# Nanobody mutants against a Rap1a/Tai family immunity protein

The target is a Rap1a/Tai family immunity protein from the Pseudomonas syringae group.

Target sequence: MKSVLLLGMLTFWWAGYAIADGNALLKQCQSAQQLIDGNQISSTYDAGECIGTLQATVDTLEIARHTFSNDKNKPLAPLICWPSNKVIPKTQGLRIVIKYLEQHPQELHLNGSTLAVLALAGAFPCK

Starting nanobody, numbered sequentially along the chain: QVQLQESGGGLVQPGGSLRLSCAASGDFLDILFVGWYRQAPGHQRELVAVKMIGRPAKYTESVKGRFTISRDNARKMVYLQMNSLKPEDTAVYYCNALLVVARGGRAAIGVYWGQGTQVTVSS

A model of the two together, with the target as the first chain:
């Protein structure tokens, strides 16, 4: 029992320090871009981390967009307004996030998921 | 676990003011979006005010110039200052937020609702 608790704390400790900032996200997403371009990939693990972060971000923005607009007050609320009311291709989202991170080095110390939201929501604002 | 709780509702005379608070408890990394909704008896819930990270606050037309949304990140609080209250502002007020949380050693984004607080403006 005590040994299991120690192993669990060590595992939890390492997992708790894996939250990526913008520097890590940029590196991860550059690897994902290499994969999409058919180039040699610097890190398959980093590419997977980026794709997972972007997928989770887009999924959450879609849930939030419907939640905030389902109360018939949609002129105020959506975080993001996709062109033609359709989620953009993941490869386009990847390019948008990479460009945002490259253009905002002063923000790279911030949480990577926050920066992904800023990048996508900033690219597709609602009027 | 993250929870939102509203407070500051009550009974007020027309022309009066109230300040609603939305306390976010639990561990979260950032607030991406906060919104205030209201629902009067017999009406659909309507969005009143929103504040999105990196953008100015927006308000429904009927409350512009009277209501102000704000937040205090250090205290994990979101506020709605309501001035010049009218009987038409009578409703249950709810806060809603999109938060970045730590889940399984990774950042995740969740949608959260408060339980509501009653505001009554007596004519």
């Amino acid at each position: 029992m005590k040994s299991v608790l120690l192993l669990g704390m060590l595992t939890f400790w390492w997992a708790g320090y894996a939250i990526a900032d913008g520097n890590a996200l940029l590196k991860q997403c550059q690897s994902a871009q290499q994969l999409i371009d058919g180039n040699q990939i610097s890190s398959t693990y980093d590419a997977g981390e980026c794709i997972g972060t972007l997928q989770a971000t887009v999924d959450t923005l879609e849930i939030a967009r419907h939640t905030f607009s389902n109360d018939k007050n949609k002129p105020l609320a959506p975080l993001i307004c996709w062109p033609s009311n359709k989620v953009i291709p993941k490869t386009q989202g990847l390019r948008i996030v990479i460009k945002y991170l490259e253009q905002h080095p002063q923000e790279l110390h911030l949480n990577g998921s926050t920066l992904a939201v800023l990048a996508l929501a900033g690219a597709f604002p609602c009027k | 676990q993250v929870q939102l709780q509203e407070s500051g509702g009550g009974l007020v005379q027309p022309g009066g003011s109230l300040r609603l608070s939305c306390a976010a408890s639990g561990d979260f990394l950032d607030i991406l979006f906060v919104g205030w909704y209201r629902q009067a008896p017999g009406h659909q819930r309507e969005l009143v005010a929103v504040k999105m990270i990196g953008r100015p606050a927006k308000y429904t037309e009927s409350v512009k110039g009277r209501f102000t949304i704000s937040r205090d990140n250090a205290r994990k609080m979101v506020y709605l200052q309501m001035n010049s209250l009218k009987p038409e502002d009578t409703a249950v007020y709810y806060c809603n937020a999109l938060l970045v949380v730590a889940r399984g050693g990774r950042a995740a984004i969740g949608v959260y609702w408060g339980q509501g607080t009653q505001v009554t403006v007596s004519s």

All structures and binding changes here are computed from predicted interfaces, not measured.

## The CDR loops

The first mutant makes F33L, A107L and I109G in the starting design, our template. The nanobody's Phe33 rests against target Phe68 and Leu79, Ala107 grazes Ile19, Asn111 and Ser113, and Ile109 leans on Thr60. With these swaps, affinity will probably fall sharply. No reliable complex emerges, so the new contacts are unknown. Glycine removes a side chain and loosens CDR3, a plausible cost.

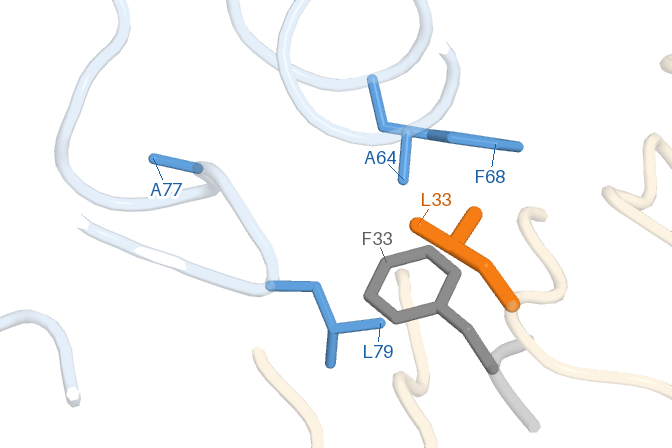
F33L beside target Phe68 and Leu79, with the old side chain gray, the new one orange and target residues blue. Dashes in these pictures mark polar contacts in a single prediction; the text counts only contacts that most of the models share.

Next come L29P in CDR1 and I53V in CDR2, where Leu29 touches target Ile19 and Ile53 touches target Leu118. The pair makes for a worse predicted binder, with an uncertain placement. Both swaps trim hydrophobic side chains, and proline also constrains the backbone.

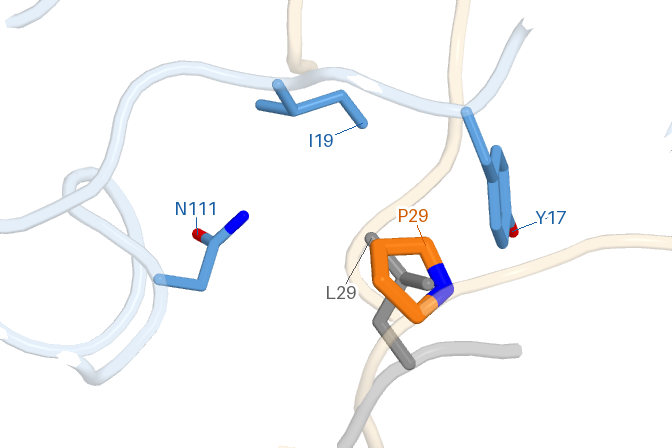
L29P near target Tyr17, Ile19 and Asn111.

I53T, G104Y and R106N alter the Leu118 contact, a CDR3 glycine with no steady partner, and the arginine that forms a salt bridge with target Glu49. Their predicted effect is to weaken binding, and the docking is unclear. Threonine is a more polar neighbor for leucine, and neutral asparagine cannot form a salt bridge.

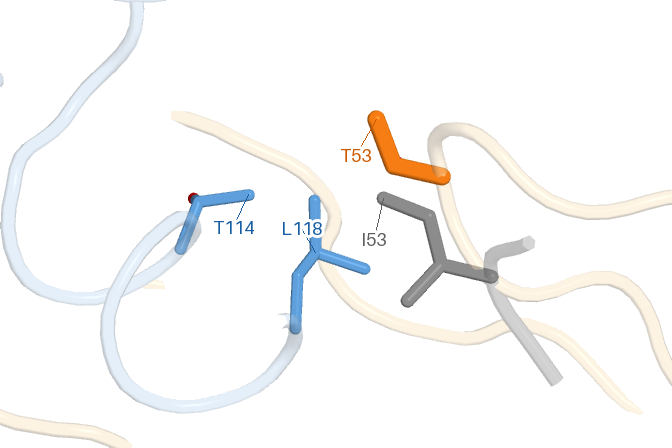
I53T near target Thr114 and Leu118.

## The CDR2 and CDR1 contacts

V50F and R55M both lie in CDR2. Val50 brushes target Leu76 and Ala77, while Arg55 hydrogen-bonds to the backbone of target Leu79 and Ala121 and lies against Ala121 and Pro125. In the model, these swaps render the nanobody far less sticky, with no dependable pose. Methionine's side chain cannot donate those hydrogen bonds, and phenylalanine may crowd position 50.

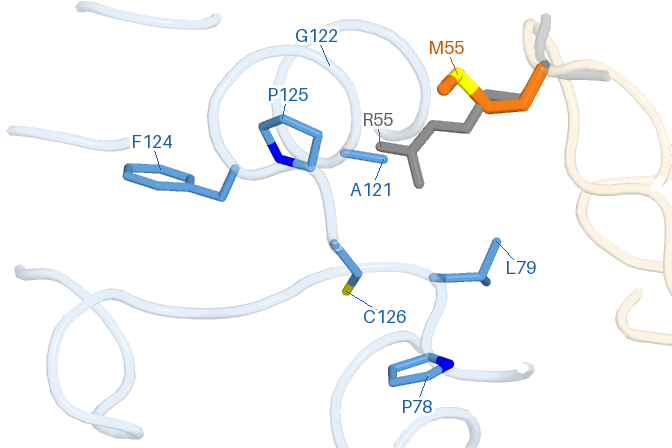
R55M laid onto the template's pose, near target Leu79, Ala121 and Pro125.

L29I and D30E are conservative swaps in CDR1, where Leu29 meets target Ile19 and Asp30 hydrogen-bonds to target Thr114. Given both, affinity will probably decrease. The complex is too uncertain to read, but shape may matter: isoleucine branches nearer the backbone, and glutamate holds its charge farther out.

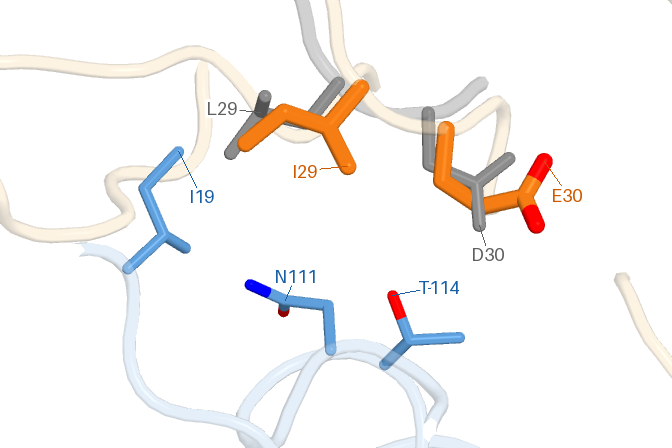
L29I and D30E near target Ile19, Asn111 and Thr114.

R55A, Y59H and R106N replace the backbone-binding arginine, a CDR2 tyrosine that skims target Leu76, and the partner of target Glu49. They make for a much worse predicted binder that finds no convincing position. Removing both arginines likely strips polar anchors from separate parts of the site.

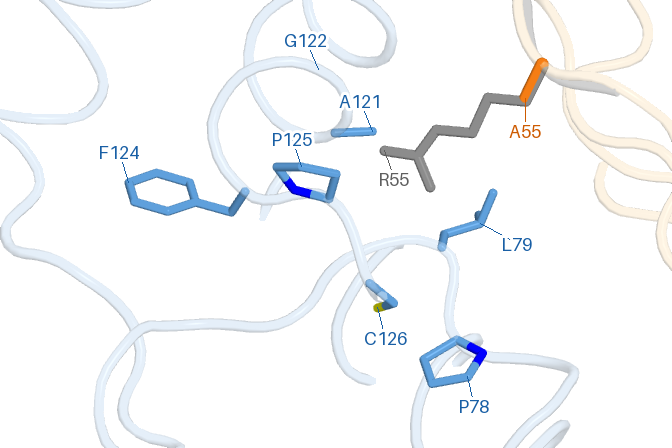
R55A laid onto the template's pose, near target Leu79, Ala121 and Pro125.

## The tip of CDR3

Y59R, G105D and R106S change the light contact with target Leu76, a glycine that grazes target Gly16, Ala18 and Ile19, and the salt bridge again. What they are expected to do to binding is weaken it. The pose is unresolved, but a loop that loses a positive charge and gains a negative one seems poorly suited to Glu49.

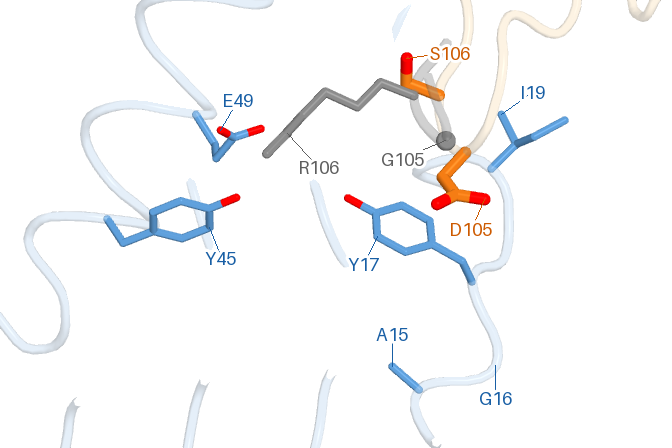
G105D and R106S near target Ile19, Tyr45 and Glu49.

Another mutant combines L32S, Y59I and G105D. Leu32 in CDR1 sits against target Thr114 and Val117, whereas Tyr59 and Gly105 make only their glancing contacts. The modelled nanobody becomes much less sticky and cannot be placed reliably. Small, polar serine probably leaves Val117 poorly covered, though the other swaps may contribute.

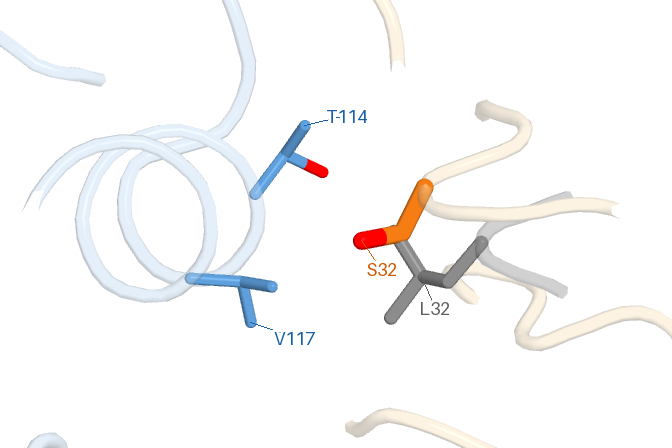
L32S near target Thr114 and Val117.

R55L and G105I put hydrophobic side chains in place of the arginine that binds the target's backbone and the glycine beside target Ile19. With this pair, affinity will probably drop, and no trustworthy pose appears. Leucine, like methionine and alanine, cannot supply arginine's hydrogen bonds.

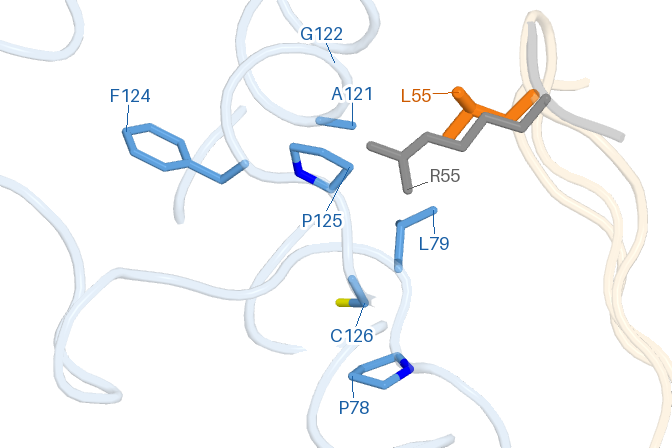
R55L near target Leu79, Ala121 and Pro125.

## CDR3 along the Thr60 helix

L29F and I109P replace the residues touching target Ile19 and Thr60, respectively. They make for a better predicted binder, which becomes the template. Phe29 keeps the Ile19 contact, while Pro109 meets Thr60 and Val117 and hydrogen-bonds to Thr60 through its backbone. Elsewhere, the nanobody's Val100 gains target Thr114, the backbone of Ala107 bonds to Ser113, and Leu98 leaves Ala64. Proline may hold CDR3 in a useful shape where glycine could not, though Phe29 may share the credit.

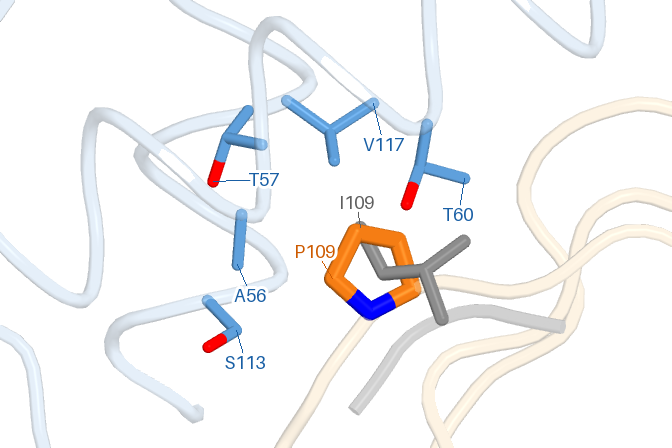
I109P near target Ala56, Thr60 and Val117.

R55K and G110S are tried on this template. Arg55 still bonds to the backbone of target Leu79 and Ala121 and touches Pro125, while Gly110 only brushes Thr60. The predicted effect is to weaken binding greatly, leaving no clear pose. Lysine keeps the charge but lacks arginine's flat array of hydrogen-bond donors, so charge alone may not suffice. Serine could also disturb the loop beside Pro109.

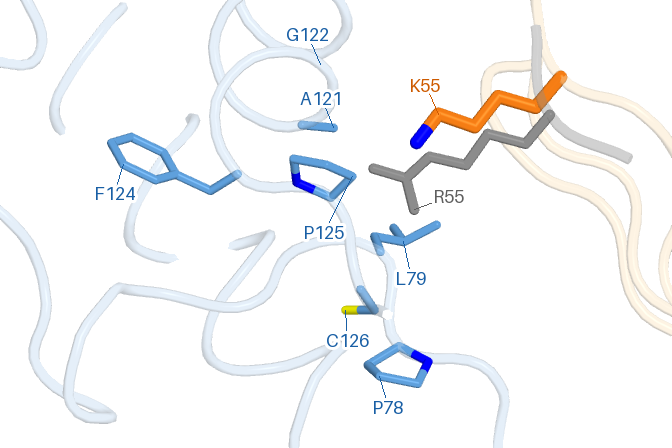
R55K near target Leu79, Ala121 and Pro125.

## The Phe68 and Leu79 patch

F33V, V34A and M52F come together. Phe33 contacts target Phe68 and Leu79, Val34 has no consistent partner, and Met52 lies against target Leu79 and Ala121. In the model, the swaps render the nanobody stickier, and this mutant is the new template.

Val33 and Phe52 keep their predecessors' partners, and Ala34 grazes Phe68. The nanobody's Leu47 gains Phe68 and Asn70, and Val50 gains Phe68, while Tyr37 loses its contacts with Phe68 and Ile53 slips from Leu118. Shrinking position 33 while enlarging 52 may fit this hydrophobic patch better. The earlier F33L mutant, with different accompanying swaps, warns that shrinking is no guarantee.

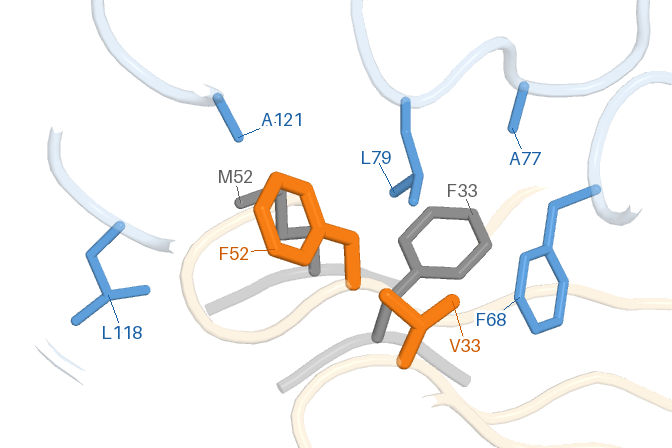
M52F and F33V near target Phe68, Leu79 and Ala121.

L32N and V33S make neighboring CDR1 residues polar. Leu32 covers target Thr114 and Val117, and Val33 covers Phe68 and Leu79. With both swaps, affinity will probably decrease steeply, and the binding mode is uncertain. Burying polar groups against largely nonpolar surfaces costs them their water and likely offers little in return.

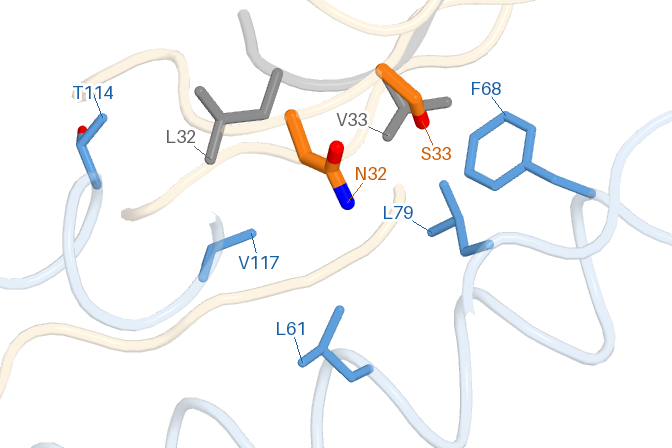
L32N and V33S laid onto the template's pose, near target Phe68, Leu79, Thr114 and Val117.

D30N, V33F and N96M alter the hydrogen bond to target Thr114, the contact with Phe68 and Leu79, and a CDR3 asparagine that also touches Phe68. They make for a far worse predicted binder, without a credible pose. Phe33 was accommodated at the start, but with Phe52 and now Met96 present, the patch may be overfilled. Losing Asp30's charge could matter too.

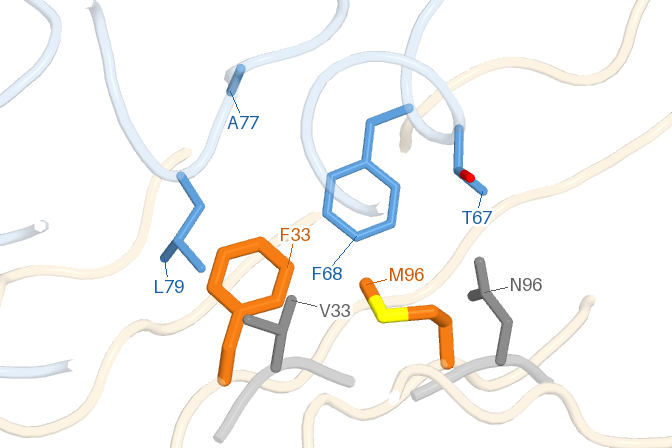
V33F and N96M near target Thr67, Phe68 and Leu79.

## The Ser113 to Leu118 helix

I53Y and A107S address this helix from CDR2 and CDR3. Ile53 now only skims target Leu118, and Ala107 bonds to target Ser113 through its backbone. The pair is predicted to strengthen binding greatly, and it is carried into the template.

Tyr53 restores close contact with Leu118. Ser107 keeps the backbone bond and adds side-chain hydrogen bonds to Asn111 and Ser113, which the nanobody's Val100 now also touches. Tyrosine probably spans a gap that valine and threonine could not, while serine suits a polar spot better than the leucine tried earlier.

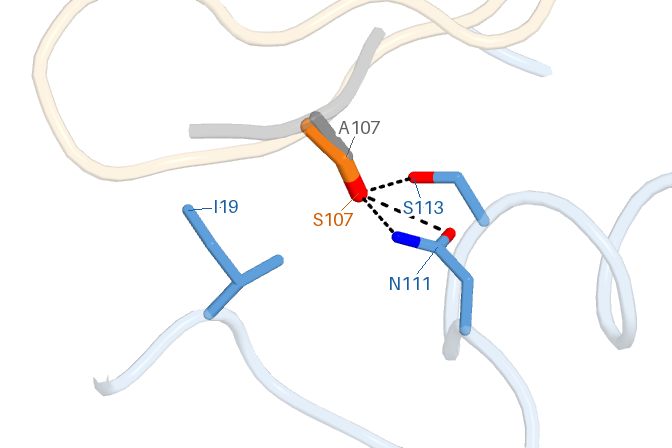
A107S near target Ile19, Asn111 and Ser113.

L32D and Y53W replace the leucine against target Thr114 and Val117 and the tyrosine against Leu118. In the model, they leave the nanobody far less sticky, with no settled pose. A charge beside Val117 is a likely cause, consistent with the other polar swaps at 32. Tryptophan may be too bulky, but its own effect is unknown.

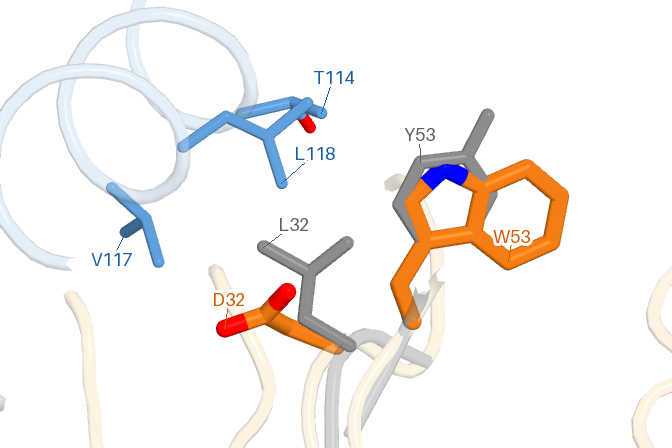
L32D and Y53W laid onto the template's pose, near target Thr114, Val117 and Leu118.

## What the target wants

The best design carries L29F, F33V, V34A, M52F, I53Y, A107S and I109P. It is predicted to bind far better than the start, through a confidently modelled interface.

Final nanobody: QVQLQESGGGLVQPGGSLRLSCAASGDFFDILVAGWYRQAPGHQRELVAVKFYGRPAKYTESVKGRFTISRDNARKMVYLQMNSLKPEDTAVYYCNALLVVARGGRSAPGVYWGQGTQVTVSS

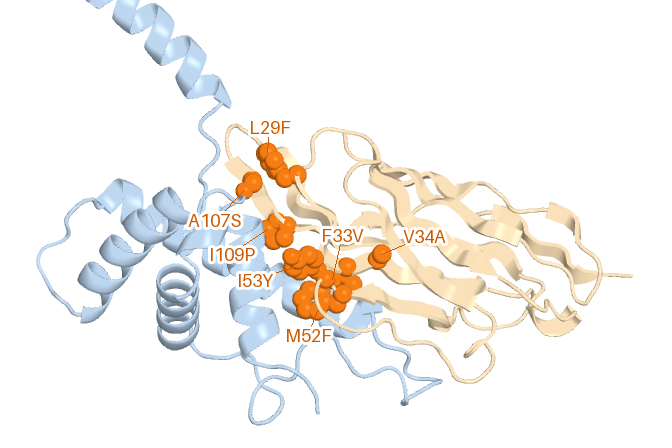
The final complex, with the target pale blue, the nanobody pale orange and side chains that differ from the start as orange spheres.

No swap was tested alone, so individual roles remain inferences. The predictions favor well-fitted nonpolar cover. The nanobody's Val33, Leu47, Val50 and Phe52 surround the target's Phe68 and Leu79 patch, Leu32 covers Val117, and aromatic Phe29 and Tyr53 meet Ile19 and Leu118. Rigid Pro109 lies along the Thr60 helix, joined there by Leu98, Val111 and Trp113.

They also favor precise polar partners: the nanobody's Arg55 for the backbone of target Leu79 and Ala121, Arg106 for Glu49, Asp30 for Thr114, and small Ser107 for Asn111 and Ser113.

They disfavor mutants that replace either arginine (even with lysine at 55), alter Asp30, make position 32 or 33 polar, shrink position 53, put glycine at 109 or aspartate at 105, or add further bulk around target Phe68 once Phe52 is in place.